# A helical minibinder against a glutaredoxin-like protein

## The starting design

The target is a glutaredoxin-like protein from Sordariomycetidae, possibly a single domain of it, and the binder is a 68-residue miniprotein.

Target sequence: MLIRCEVPIKENCGLCTKARSVLSDVWDTRPFAFKEIDIIKPEAQGWRDLYDLDVPVIHISKAKAPEEEPKLASQALKLMHRFTPEEVKAKMDAAEKA

Starting binder sequence: SRVLDEASRALSALSRSESPREQADAVRYYRRLAELHPDEDDAREFLDIAMRKHERVVRRALAAALNQ

Folding the sequences together gives this model.
Amino acid sequence: MLIRCEVPIKENCGLCTKARSVLSDVWDTRPFAFKEIDIIKPEAQGWRDLYDLDVPVIHISKAKAPEEEPKLASQALKLMHRFTPEEVKAKMDAAEKA
Amino acid sequence: SRVLDEASRALSALSRSESPREQADAVRYYRRLAELHPDEDDAREFLDIAMRKHERVVRRALAAALNQ
Repeated sequence: MLIRCEVPIKENCGLCTKARSVLSDVWDTRPFAFKEIDIIKPEAQGWRDLYDLDVPVIHISKAKAPEEEPKLASQALKLMHRFTPEEVKAKMDAAEKA
Repeated sequence: SRVLDEASRALSALSRSESPREQADAVRYYRRLAELHPDEDDAREFLDIAMRKHERVVRRALAAALNQ
């Protein structure tokens, strides 16, 4: 599995629900490692400080890349709010080339 | 909808702005977008986000001025 997505999200988020559906559609043809981060939980303070006004956000990286950290988020390949399967695949392609 | 896809990209770029004026202009844009698309939940969610971003940048600018 060559690609990993980490997804800061929050509960009761209509955009997040739609983003999850888009990612499921992409996964069906190009599987990737997937991790949701619920930014409301106390342990996600770093992600909440960064993204509480930007969810949903997905970070896309190579599967072997170092674990995502909030302090390195500015360097991440990402998509925010509303995005299409085509946009996700384009970012996956970009991550593979990096 | 293409207009909502484009609006989403503009909204994500807005976080990089520290200009209260740019953020206020954006709120006017997203308010109009929500008015034009009353059945689109995403348009209202974008407006809510834009308003919170504008509030944040104004609050940051005030805090910076008070620390000078």

All structures and changes in binding described here are computed by a model, and none is measured.

The binder meets the target with two helices. Helix 1 lies along the target's strand at M80 and the loop that follows, through H81 and R82, and forms salt bridges with R82 and E87. Helix 3 runs from the target's G14, L15 and K18, past H81 and R82, to a loop carrying L53 and D54.

## Around the target's R82, H81 and M80

The first trial substitutes L to R at position 4, and the variant is predicted to lose affinity for the target. The binder's L4, in helix 1, packs against the target's R82. Arginine would put two positive charges side by side, though the model cannot place this variant reliably enough to show it. The starting design remains the best design so far.

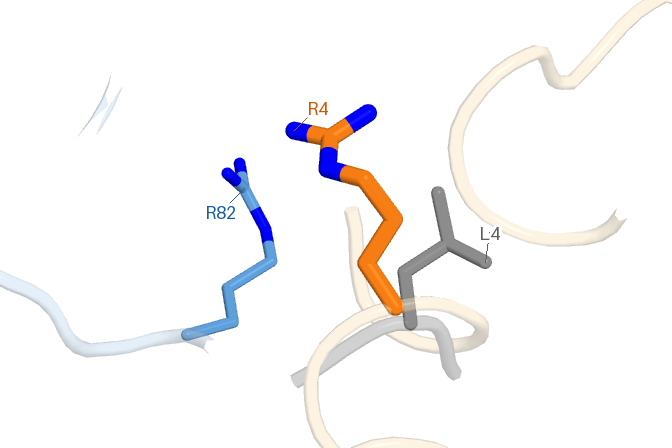
L to R at position 4 beside the target's R82, with the old side chain gray, the new one orange and target residues blue. In every panel, a dashed line is a polar contact in that particular model; the text goes by what most predictions agree on, which may be fewer bonds.

The binder is next changed by L to N at position 11 and I to Y at position 49, and predicted binding is impaired. L11 in helix 1 and I49 in helix 3 both rest on the target's H81. A polar amide and a bulky ring may each fit that histidine less well, but the binding mode is uncertain and their effects cannot be separated. Neither is kept.

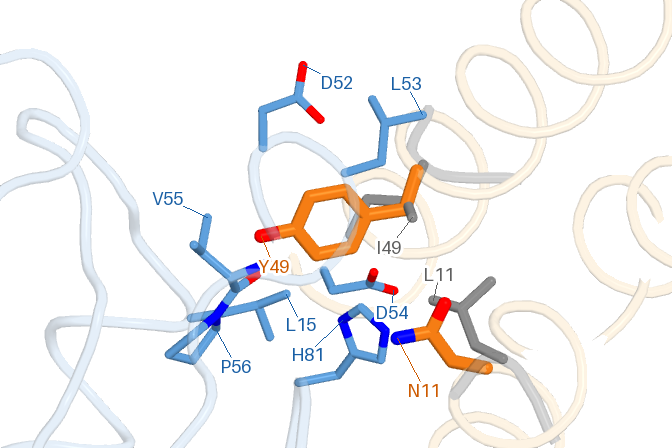
L to N at position 11 and I to Y at position 49, overlaid on the earlier pose, near the target's L53, D54 and H81.

With L to E at position 4, predicted affinity is lower than for the best design so far. Glutamate might be expected to pair with the target's R82, yet no dependable pose emerges. Since both charges fare poorly, the leucine's nonpolar contact is probably what counts, and L4 stays.

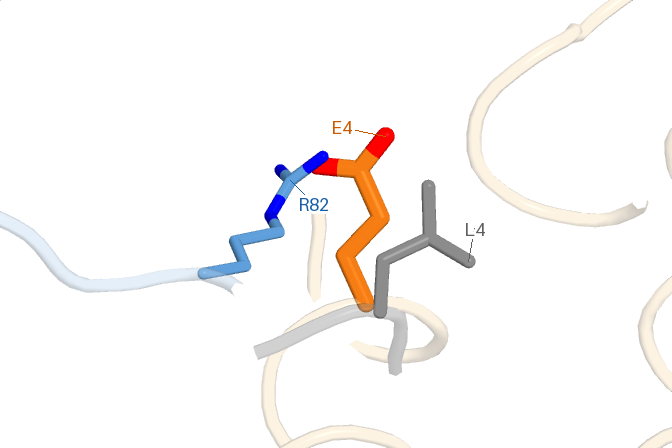
L to E at position 4, overlaid on the earlier pose, beside the target's R82.

Think of S to F at position 12, together with S to Y at position 15, as a predicted downgrade to binding. In helix 1, S12 sits against the target's M80 and S15 hydrogen-bonds to its D54. Two aromatic rings may crowd a surface that serines fit, although the variant's placement is too doubtful to confirm this. Both are dropped.

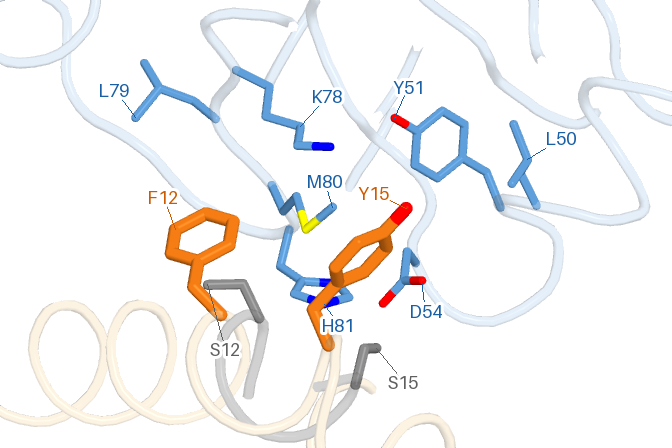
S to F at position 12 and S to Y at position 15, overlaid on the earlier pose, near the target's D54 and K78 to H81.

## Helix 3 beside the target's L15 and K18

A variant with D to E at position 42 and E to Q at position 45 is built from the best design so far, and is modelled as the weaker binder. D42 touches the target's L15 and forms salt bridges with K18 and R82. E45 lies against the target's G14 and L15 and hydrogen-bonds to the L15 backbone. Lengthening one acid or neutralizing the other could upset this arrangement, but the new contacts are unresolved. The pair is discarded.

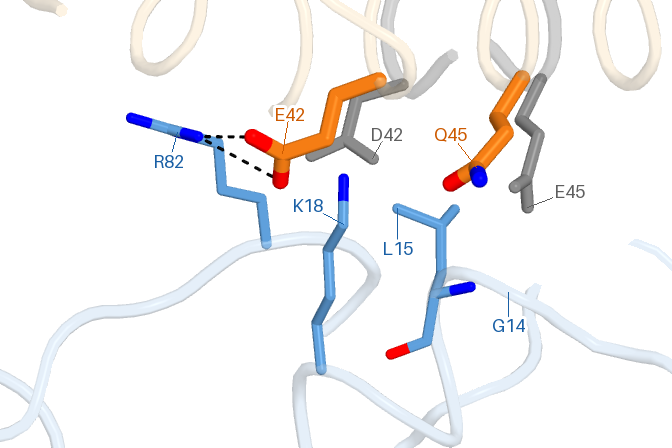
D to E at position 42 and E to Q at position 45, with the target's G14, L15, K18 and R82.

The variant with F to Y at position 46 is expected to lose affinity. The binder's F46 packs against the target's L15 and R82. Tyrosine adds only a hydroxyl, which may lack room or a hydrogen-bond partner there. No clear pose is available to check, and F46 stays.

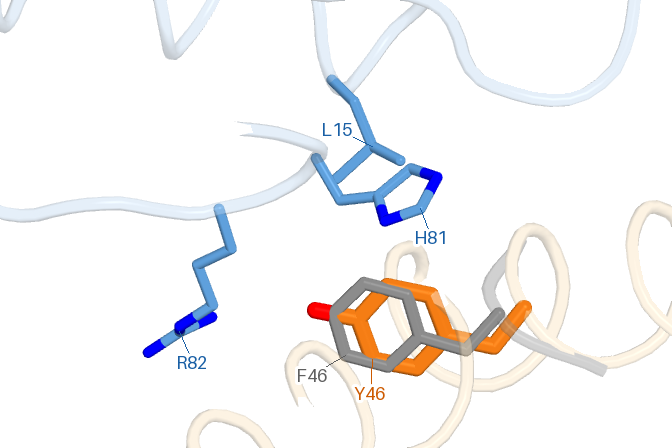
F to Y at position 46, with the target's L15, H81 and R82.

Substituting D to L at position 42 impairs predicted binding. Leucine might still touch the target's L15, but it cannot form salt bridges with K18 and R82. Their loss is a plausible cause, though the model does not settle on a complex. D42 is retained.

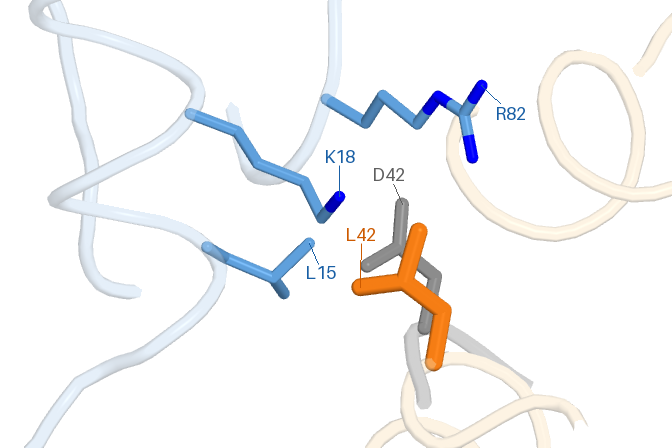
D to L at position 42, with the target's L15, K18 and R82.

## Both helices along the target's H81 loop

For L to D at position 4, computed affinity is lower than for the best design so far. Aspartate offers the target's R82 an opposite charge but little surface to pack against, and its position cannot be trusted. The result again points to nonpolar packing, and the leucine remains.

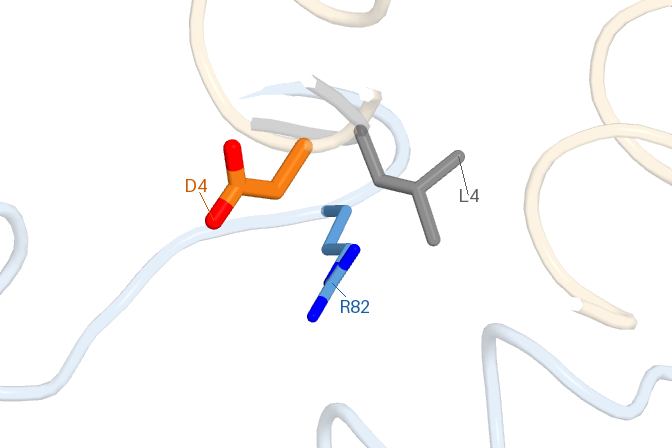
L to D at position 4 beside the target's R82.

Combining F to W at position 46 with K to I at position 53 amounts to a predicted downgrade. The first enlarges the ring beside the target's L15 and R82. The second removes a lysine that lies on the target's L53 and forms a salt bridge with its D54. Either could be responsible, and the variant has no well-defined pose. Neither is carried forward.

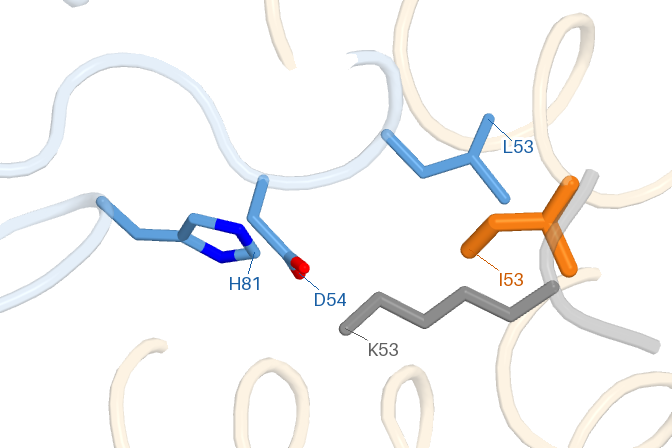
K to I at position 53, with the target's L53, D54 and H81.

Made from the best design so far, the variant with D to S at position 42 and F to L at position 46 is predicted to be the weaker binder. Serine gives up the charge facing the target's K18 and R82, while leucine offers L15 and R82 less surface than a ring. The complex is uncertain, the two effects are not separated, and both substitutions are dropped.

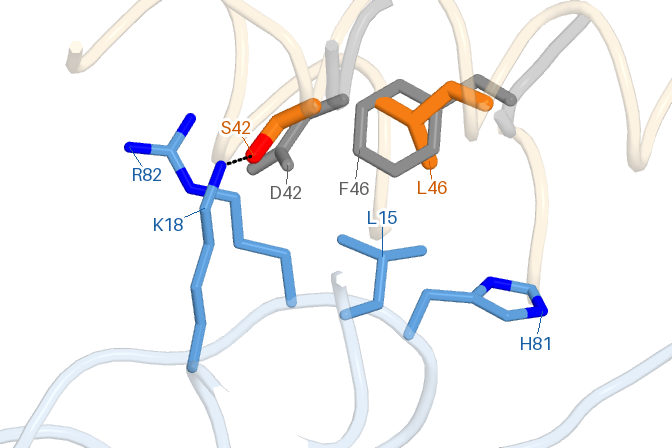
D to S at position 42 and F to L at position 46, with the target's L15, K18, H81 and R82.

The variant with S to M at position 8 is expected to lose affinity. The binder's S8 sits against the target's R82 and hydrogen-bonds to the backbone of M80 and R82. Methionine has no hydroxyl and is probably too long for so close an approach, although the model gives no firm placement. S8 stays.

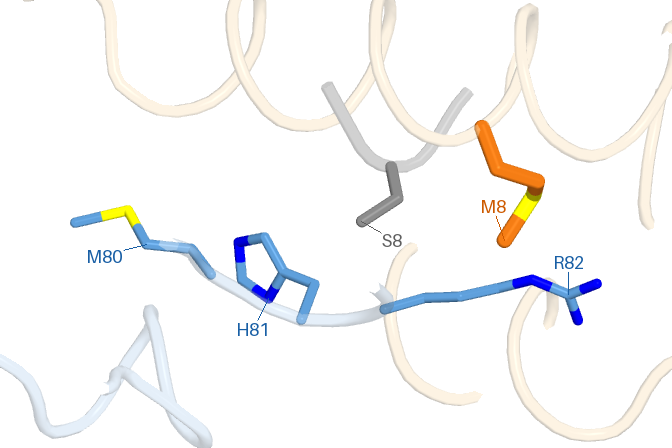
S to M at position 8, overlaid on the earlier pose, with the target's M80, H81 and R82.

The binder is changed by L to T at position 11, and predicted binding suffers. Threonine is shorter, more polar and less suited to a helix than leucine, so it may cover the target's H81 poorly. The pose is again doubtful, but the same reasoning would fit the earlier asparagine. L11 is retained.

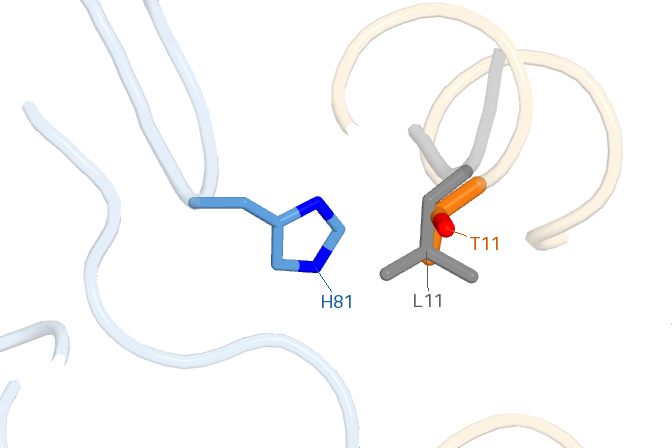
L to T at position 11 beside the target's H81.

With F to W at position 46 alone, predicted affinity is lower than for the best design so far. Tryptophan is therefore unfavorable even with the binder's K53 intact. Without a reliable structure, one can only infer that the space by the target's L15 and R82 suits phenylalanine's size and shape. F46 remains.

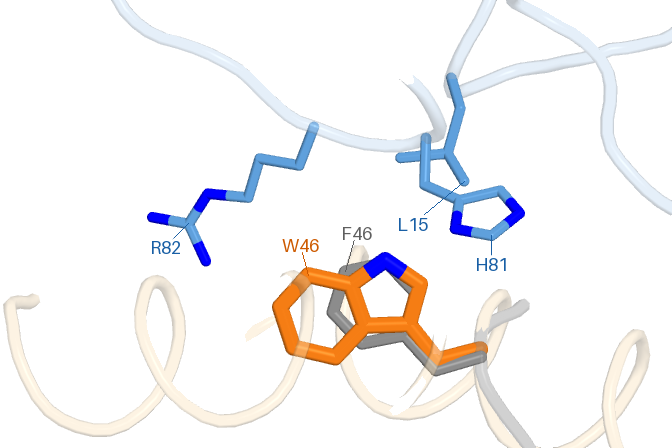
F to W at position 46, with the target's L15, H81 and R82.

## Helix 1 along the target's strand and R82

Think of S to Q at position 12 as a large predicted upgrade to binding. Serine only touches the target's M80, whereas glutamine packs on L79 and M80 and hydrogen-bonds to the backbone of K78 and M80. Its amide can both donate and accept hydrogen bonds, which suits an exposed strand edge and is something the phenylalanine tried earlier cannot offer.

Other contacts shift too. The binder's R9 gains hydrogen bonds to the target's backbone at M80 and R82, and the backbone of the binder's S1 gains one to R82, while S15 loses its bond to the target's D54. Glutamine appears to seat helix 1 more firmly, and this variant becomes the best design so far.

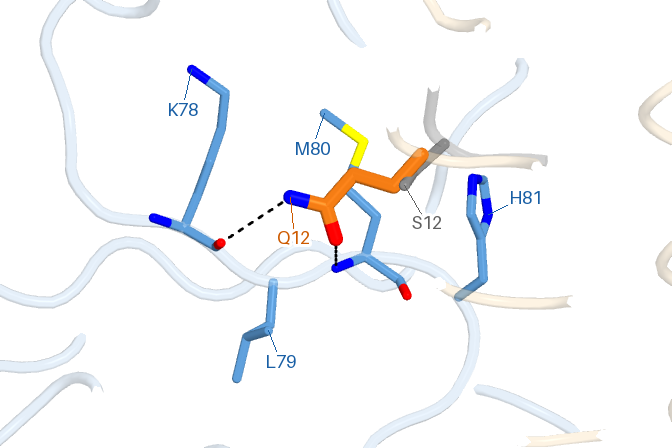
S to Q at position 12, with the target's K78, L79, M80 and H81.

The variant with D to N at position 5 and R to E at position 16 is built on that design, and is modelled as the stronger binder. At position 5, a salt bridge with the target's R82 becomes a hydrogen bond. In the loop after helix 1, R16 only grazes the target's S74, and E16 has no lasting contact. The binder's E45 also loses its bond to the target's L15 backbone. These contacts do not explain the gain, and neither substitution can take sole credit. Both are carried forward.

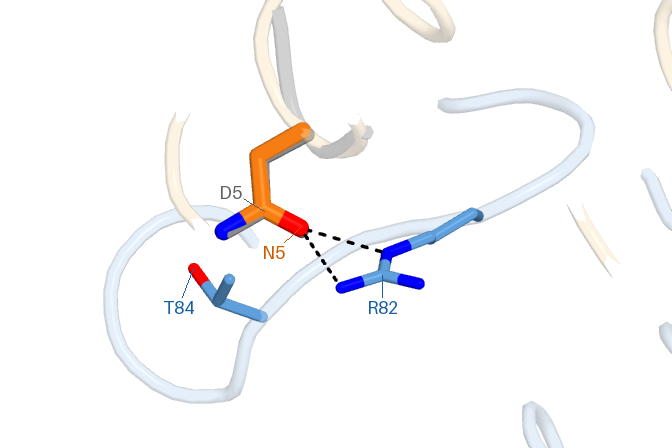
D to N at position 5, with the target's R82 and T84.

The variant with L to V at position 4 is predicted to lose a great deal of affinity. Valine still packs on the target's R82, and the binder's D42 now does so too, but the S1 backbone bond to R82 disappears. These small shifts hardly account for so large a drop. Valine is shorter and less favorable in a helix, so leucine's shape probably matters as well as its nonpolar character. L4 stays.

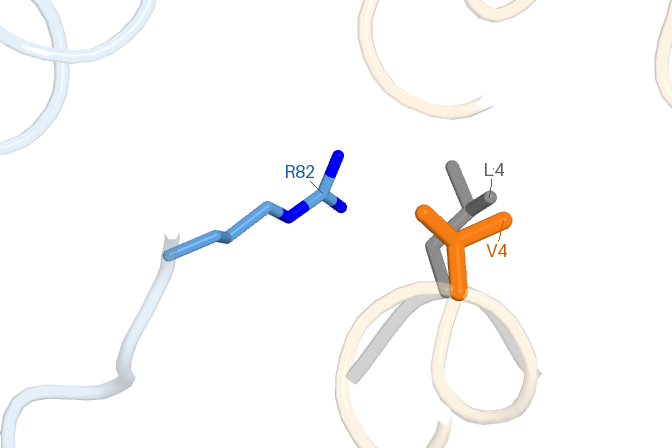
L to V at position 4 beside the target's R82.

## The edges of the interface

The binder is changed by S to A at position 1 and R to A at position 56, and predicted binding is impaired. The S1 backbone bond to the target's R82 gives way to a glancing contact. In the best design so far, R56 of helix 3 packs on the target's L53 and forms a salt bridge with its D52, while alanine scarcely reaches L53. Either loss could contribute, and neither substitution is kept.

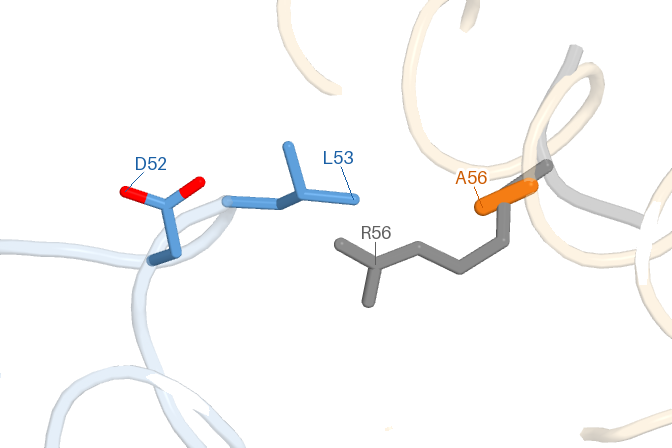
R to A at position 56, with the target's D52 and L53.

With D to L at position 41, predicted affinity is higher than for the best design so far. Neither residue makes a persistent contact with the target from this position in helix 3. Elsewhere, the binder's E16 gains a salt bridge with the target's K78, and the S1 bond to R82 is lost. The effect seems indirect, perhaps because leucine favors a helix more than aspartate does. L41 is carried forward.

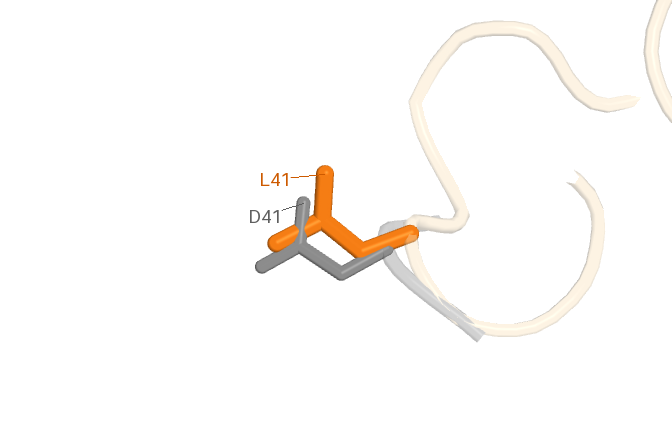
D to L at position 41, with no target residue close enough to be drawn.

Substituting R to E at position 56 is a predicted downgrade. Glutamate still packs on the target's L53, and the binder's E45 regains its bond to the target's L15 backbone. However, the salt bridge with the target's D52 is gone, and an acid now sits near an acid. Alanine also removes that bridge, which suggests the positive charge matters. R56 stays.

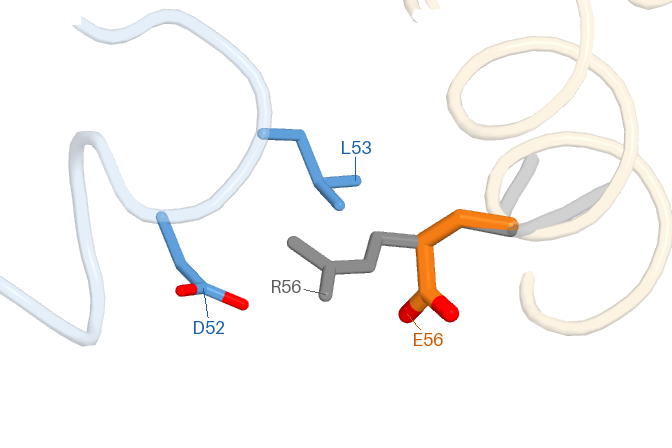
R to E at position 56, with the target's D52 and L53.

## The resulting complex

The best design overall carries D to N at position 5, S to Q at position 12, R to E at position 16 and D to L at position 41. It is predicted to bind far better than the starting design, and its interface is modelled with confidence.

Final binder sequence: SRVLNEASRALQALSESESPREQADAVRYYRRLAELHPDELDAREFLDIAMRKHERVVRRALAAALNQ

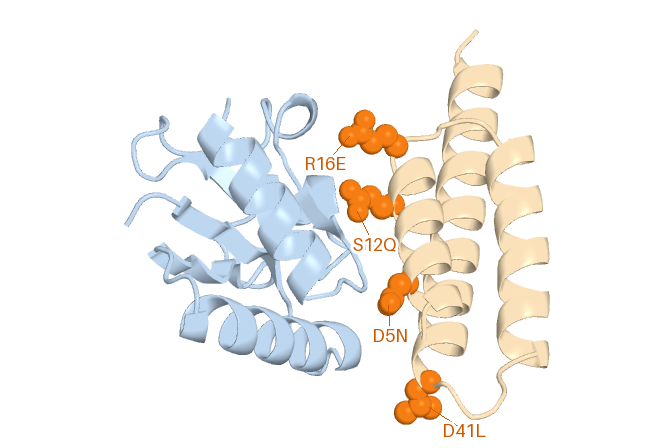
The whole final complex, with the target pale blue, the binder pale orange and the side chains that differ from the start as orange spheres.

## What the target wants from a binder

The predictions favor polar side chains on helix 1 that reach the target's backbone from K78 to R82. Glutamine at position 12 has the clearest support, alongside a small serine at 8 and an arginine at 9 that also pairs with the target's E87. Methionine at 8 and paired aromatics at 12 and 15 are disfavored.

Around the target's L15, H81 and R82, the predictions favor closely fitting nonpolar residues: leucine at binder positions 4 and 11, phenylalanine at 46 and, less certainly, isoleucine at 49. Avoid charges or valine at 4, small polar residues at 11 and larger rings at 46.

Complementary charges surround this core. The model favors aspartate at 42 facing the target's K18 and R82, and arginine at 56 facing its D52. Lysine at 53 pairs with the target's D54, though it is never tested alone. N5 and E16 are favored as a pair, and L41 appears to help without steady contact. Where the model favors a native charge, as at 42 and 56, avoid removing or reversing it.